Engineer: The target is an allene oxide cyclase barrel-like domain-containing protein from Actinomycetes.

Target sequence: MLELRMIEKTTKIHMNMEVDPRHVPVGWVALYFDDLYDESGTELIGKAYGVNHAIGERKSDGHMIQYVTEQFHLEDGSLCAEGPMDRQAVIAQEWVQIPVKGTAGIYLGMSGLWSWRLIDLTDPLIPLVSNIKLGP

Starting minibinder: MTREERRELRKRQAREFVDKVASDMRAKGEDIDEEVLRAFDRAVERAADVRIIYEVDDEFEDIVEEAARR

Analyst: All structures and binding effects here are computed predictions, not experimental measurements.

Engineer: The first variant makes the binder swaps F17L and V36T. F17 touches target H14, M15, N16, V29 and L31, while V36 rests on target F33 and Y49. What happens?

Analyst: The pair is predicted to diminish binding, so the starting design remains the baseline. The binder shifts, L17 loses target H14 and M15, and T36 loses target F33. Reduced hydrophobic coverage at either position could be responsible.

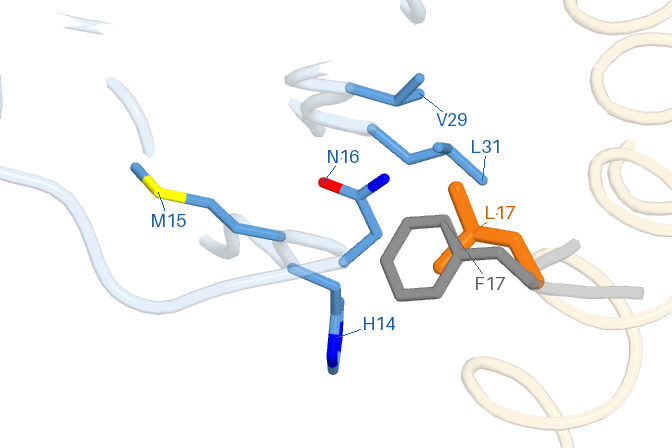
F17L beside target H14, M15, N16, V29 and L31, with the old side chain gray, the new one orange and target residues blue. Here and below, any dashes link polar atoms that lie close in one sampled model; the text counts only contacts that most of the models share.

Engineer: What about V50I and Y54F in helix 2? V50 sits against target Y67, and Y54 against target P84.

Analyst: They are predicted to boost binding, and both enter the baseline. In a shifted pose, I50 keeps target Y67, while F54 lies across target I55, G56, E57 and I65. The ring may settle there more easily without its hydroxyl, though the two swaps' effects cannot be separated.

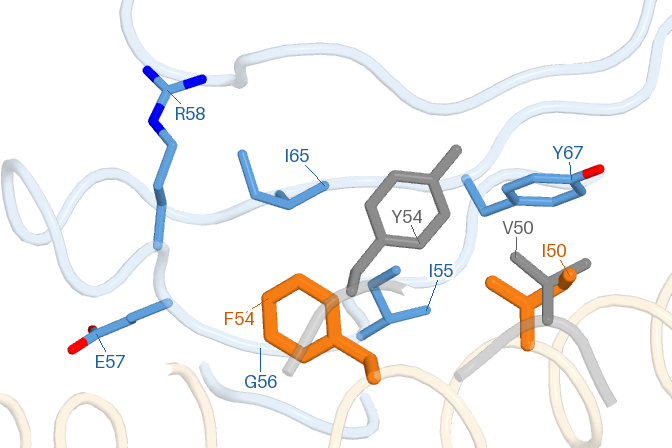
Y54F and V50I near target I55, G56, E57, I65 and Y67, with the old binder overlaid on the new pose.

Engineer: Suppose A43V comes with a reversal, I50V. A43 contacts target V51 and T69, and I50 contacts target Y67.

Analyst: That is predicted to diminish binding sharply. No reliable bound arrangement emerges. Since the starting design docks with V50, the likelier problem is branched V43 crowding the target's strands.

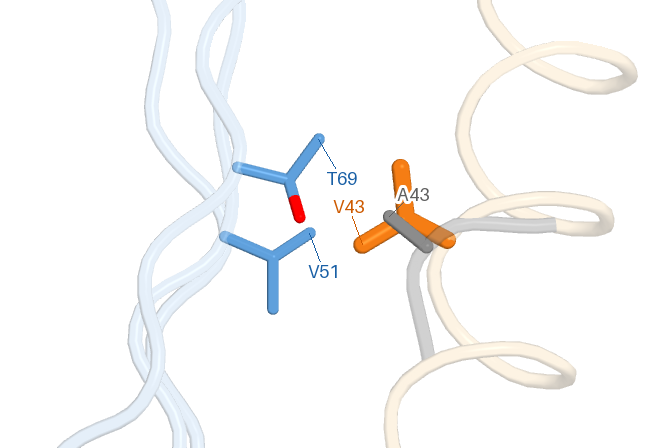
A43V with target V51 and T69.

Engineer: How do F60N and I63H fare? Neither old residue, both in helix 3, touches the target consistently.

Analyst: This variant is predicted to diminish binding. The replacements make no lasting contact either, but the binder moves, and its A39, V44 and R51 lose packing while V18 and A47 gain some. Polar residues might disturb how helix 3 supports the fold.

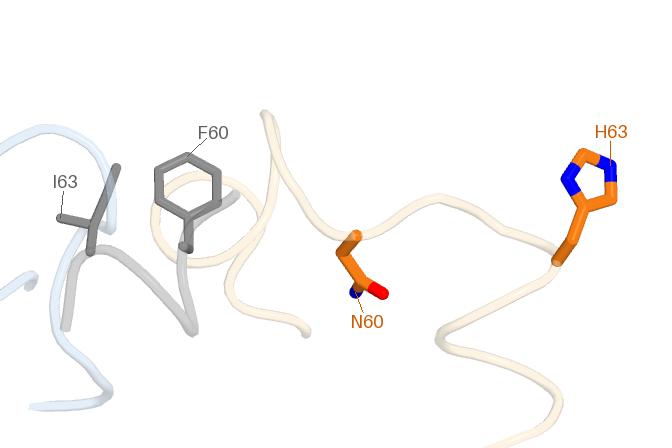
F60N and I63H, with the old binder overlaid on the new pose and no target residue near enough to draw.

Engineer: And A67K? Binder A67, on the same helix, also lacks a regular target partner.

Analyst: Predicted binding is essentially unchanged, and the baseline keeps alanine. K67 finds no stable partner, although binder F60 picks up target I55.

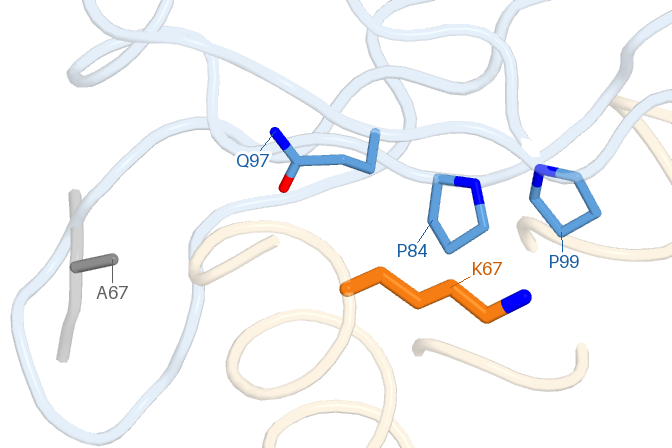
A67K with target P84, Q97 and P99, the old binder overlaid on the new pose.

Engineer: Take R46E with A48D. R46 forms a salt bridge with target E82, and A48 grazes target H53.

Analyst: Together they are predicted to diminish binding greatly, leaving the binder's placement uncertain. E46 probably turns attraction to target E82 into repulsion, and D48 may add a poorly accommodated charge.

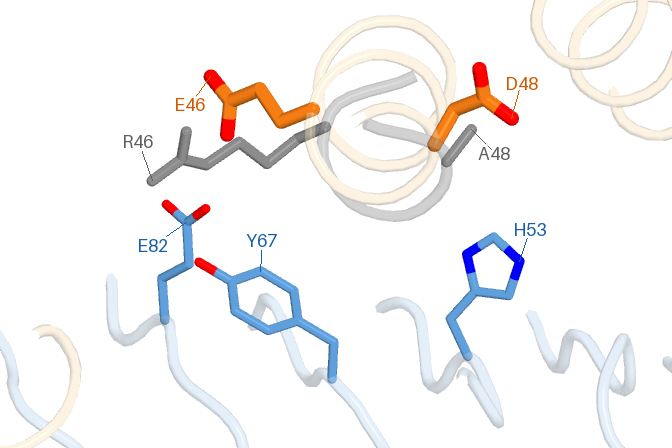
R46E and A48D with target H53, Y67 and E82.

Engineer: What does I50F do alone, where isoleucine leans on target Y67?

Analyst: It is predicted to diminish binding. F50 still meets target Y67. Elsewhere, binder I32 loses target F33, while binder A47 and E61 gain contacts. The ring may fit less well than isoleucine, but the contacts offer no clear explanation.

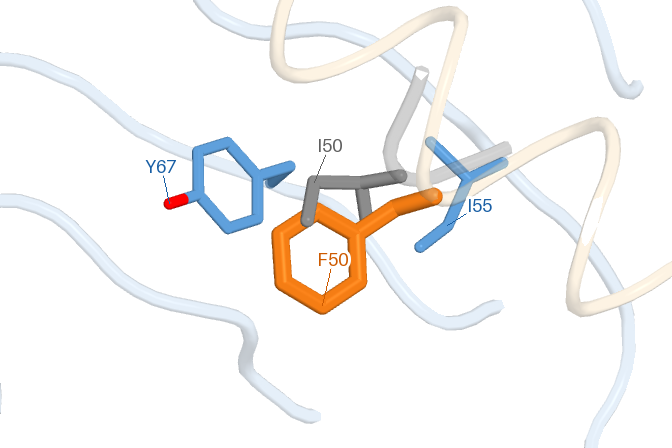
I50F beside target I55 and Y67.

Engineer: Next come V36L and A67P. V36 touches target F33 and Y49, while A67 has no consistent contact.

Analyst: The combination is predicted to diminish binding. L36 keeps only target Y49, and binder M25, I32 and A39 lose contacts too. Leucine may suit this aromatic patch poorly, or proline may disrupt helix 3.

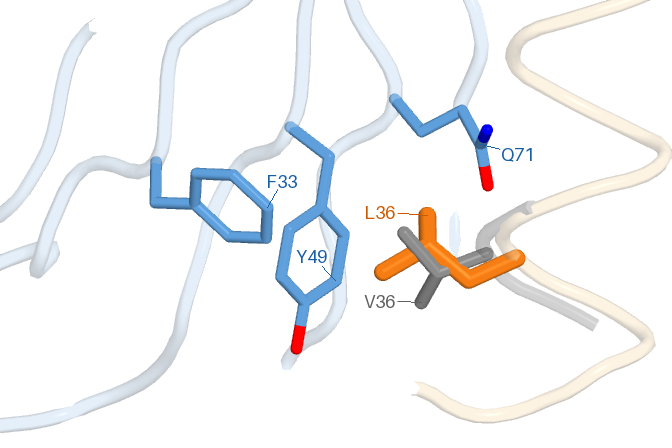
V36L with target F33, Y49 and Q71.

Engineer: How about I50R and I63E? I50 lies against target Y67, and I63 has no persistent partner.

Analyst: These swaps are predicted to diminish binding. R50 hydrogen-bonds to target Y67, yet the pose changes and binder M25, A39 and V44 lose packing. The new bond may not repay the cost of putting charges at two hydrophobic positions.

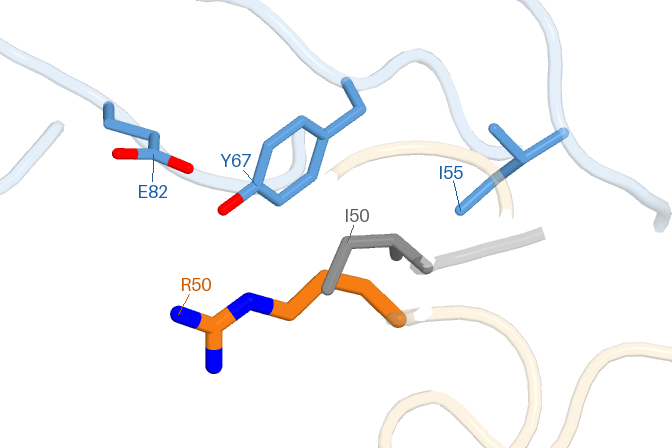
I50R with target I55, Y67 and E82.

Engineer: Now E30D accompanies A43V. Loop residue E30 only brushes target K12, while A43 sits against target V51 and T69.

Analyst: This is predicted to diminish binding severely, with no dependable pose. Both variants containing V43 behave this way, suggesting there is little room at that position, although neither isolates the swap.

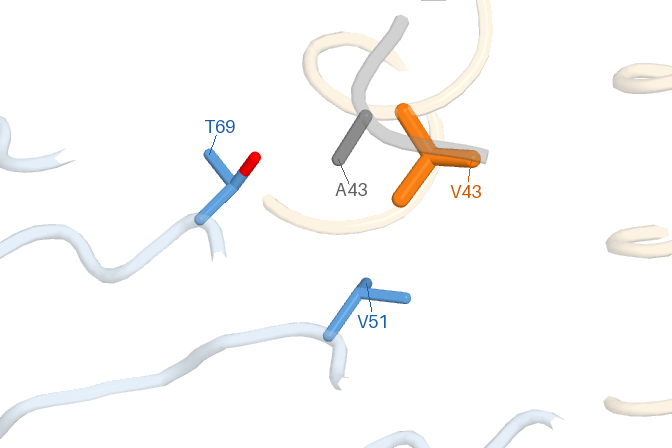
A43V beside target V51 and T69.

Engineer: What of F17R and V21Y in helix 1? F17 covers target H14, M15, N16, V29 and L31, and V21 shares target H14 and L31.

Analyst: They are predicted to diminish binding by a wide margin. The binder cannot be placed with confidence. Arginine may bury a charge against nonpolar target V29 and L31, and tyrosine may be too bulky for valine's place.

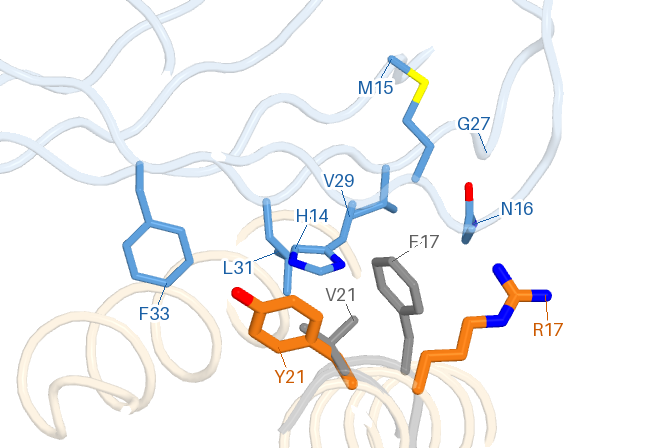
F17R and V21Y near target H14, M15, N16, V29 and L31, with the variant overlaid on the earlier pose.

Engineer: What if R46E comes by itself, replacing the arginine that pairs with target E82?

Analyst: Alone, it is predicted to diminish binding, though less than with A48D. E46 sits close to target E82, so repulsion likely replaces the salt bridge. The comparison suggests A48D adds a penalty in the double swap.

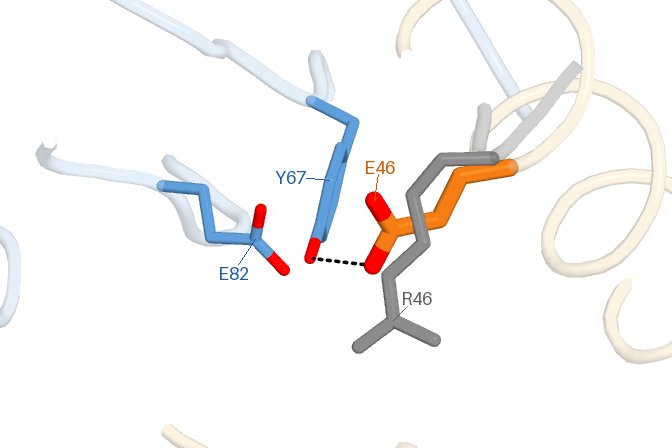
R46E with target Y67 and E82.

Engineer: Consider A47Q. In the baseline, this helix 2 alanine touches target H53.

Analyst: The swap is predicted to boost binding strongly and joins the baseline. Q47 lies against target V51, H53 and Y67, hydrogen-bonding to target T69 and the V51 backbone. Glutamine's length probably fills spare space while its amide satisfies polar groups on the sheet. Binder R51, D58 and F60 also gain contacts.

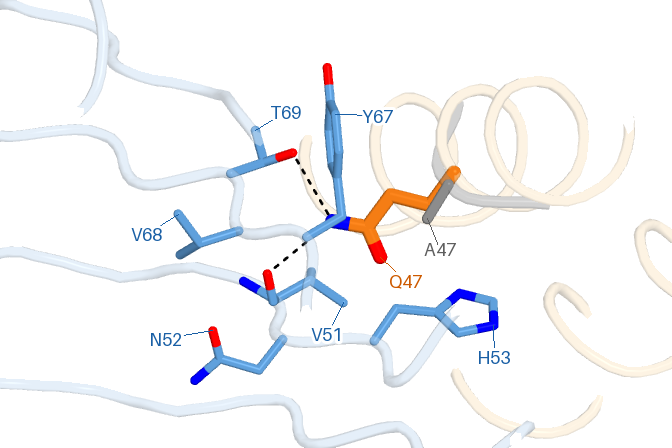
A47Q among target V51, H53, Y67 and T69.

Engineer: From there, what do A43G and F60Y do? A43 meets target V51 and T69, and F60 now rests on target I65, P84 and M85.

Analyst: The pair is predicted to diminish binding. Y60 keeps those contacts and adds a hydrogen bond to the target P84 backbone, but G43 hardly reaches its partners, and binder F40 loses target V51. Glycine may leave a gap and loosen the helix, though Y60 could also contribute.

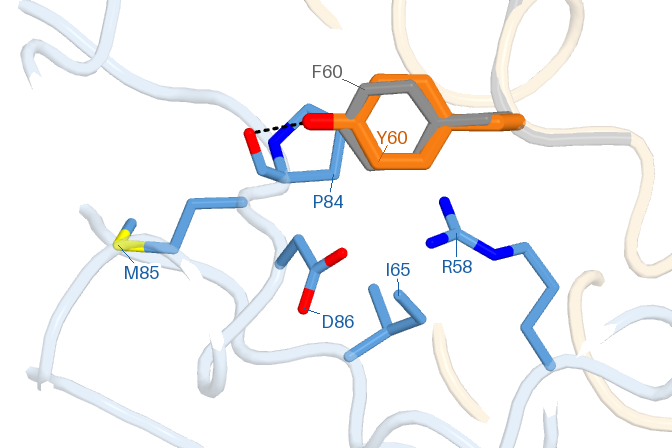
F60Y with target I65, P84 and M85.

Engineer: And D58N with A68S? Loop residue D58 touches target K59 and hydrogen-bonds to its backbone, while A68 has no regular contact.

Analyst: This variant is predicted to boost binding and becomes the baseline. N58 hydrogen-bonds to the backbones of target E57 and K59 and contacts target R58, while S68 just skims target P99. An amide can donate hydrogen bonds as well as accept them, which may help here, but S68's share is unresolved.

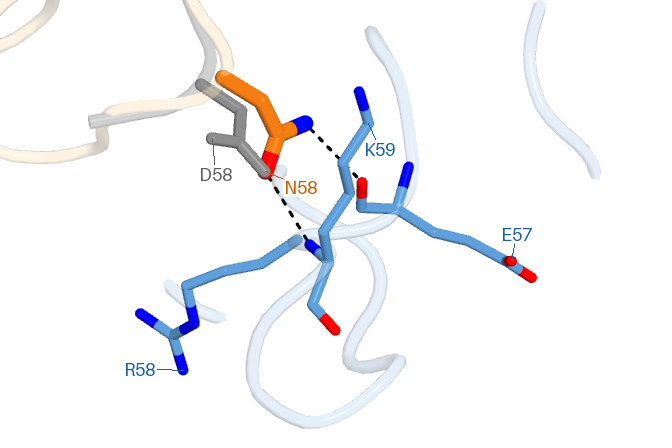
D58N beside target E57, R58 and K59.

Engineer: What follows from E30I and F54Y? E30 now forms a salt bridge with target K12, and F54 spans target I55, G56, E57, R58 and I65.

Analyst: They are predicted to diminish binding steeply. I30 loses the salt bridge. Y54 hydrogen-bonds to the backbones of target E57 and R58, but binder N58 loses its bond to target K59 and its contact with target R58. The missing charge pair, a hydroxyl displacing N58, or both could be to blame.

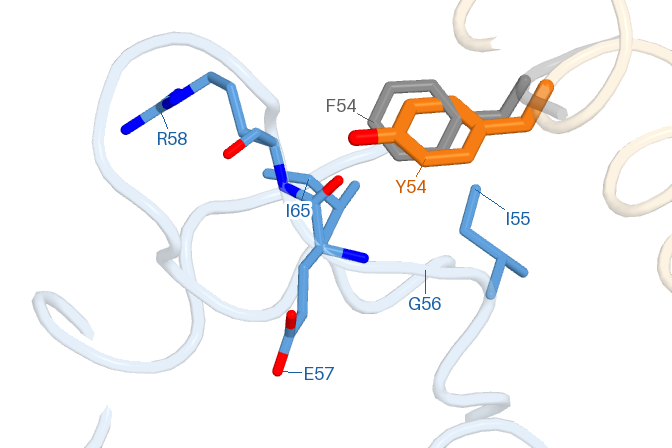
F54Y with target I55, G56, E57, R58 and I65.

Engineer: How does F54I fare alone, replacing the ring on that same patch?

Analyst: It is predicted to diminish binding greatly. I54 makes only glancing contact with target I55, and binder N58 loses both hydrogen bonds to the target backbone. The broad ring apparently covers the strand and helps position the neighbouring binder loop.

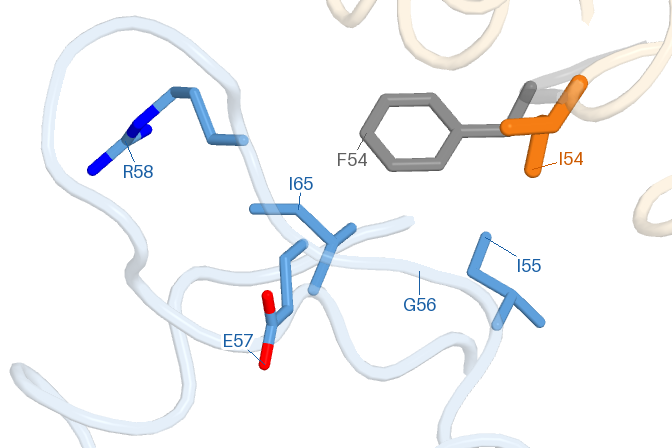
F54I with target I55, G56, E57, R58 and I65.

Engineer: Which design comes out best overall?

Analyst: The one carrying A47Q, V50I, Y54F, D58N and A68S. Together these are predicted to boost binding greatly over the start, with a confidently modelled interface.

Final sequence: MTREERRELRKRQAREFVDKVASDMRAKGEDIDEEVLRAFDRAVERQADIRIIFEVDNEFEDIVEEASRR

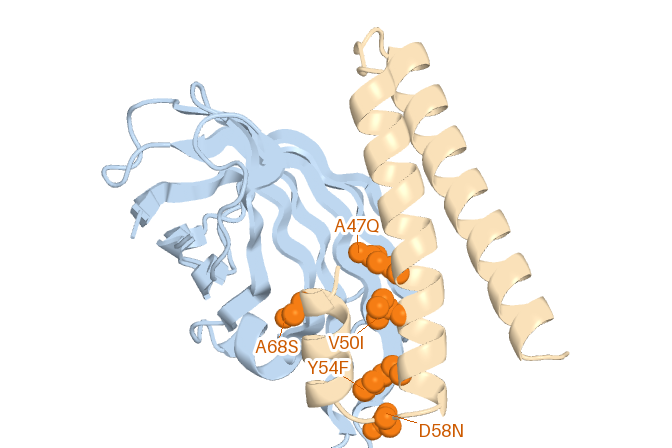
The whole final complex, with the target pale blue, the binder pale orange and side chains that differ from the start as orange spheres.

Engineer: So what does this target want from a binder?

Analyst: The predictions favor hydrophobic coverage of its strands. Binder F17, V21, M25, V36 and F40 cover the region around target L31, F33 and Y49. Further along, binder I50 meets target Y67, F54 lies over target I55 through R58, and F60, I63 and V64 gather around target P84.

They also favor well-placed polar groups. The clearest single gain is glutamine at binder position 47, reaching target T69 and the V51 backbone. Asparagine at 58 appears to suit the target backbone at E57 and K59. Binder R46 pairs with target E82, and binder E30 with target K12, though position 30 never changes alone.

The predictions argue against an acid at binder position 46, isoleucine at 54 and phenylalanine at 50. Paired swaps suggest, less firmly, keeping alanine at 43, valine at 36 and the existing nonpolar residues at 17, 21, 60 and 63. An extra hydrogen bond is not enough by itself: the variants that gain one while losing packing elsewhere all have weaker predicted binding.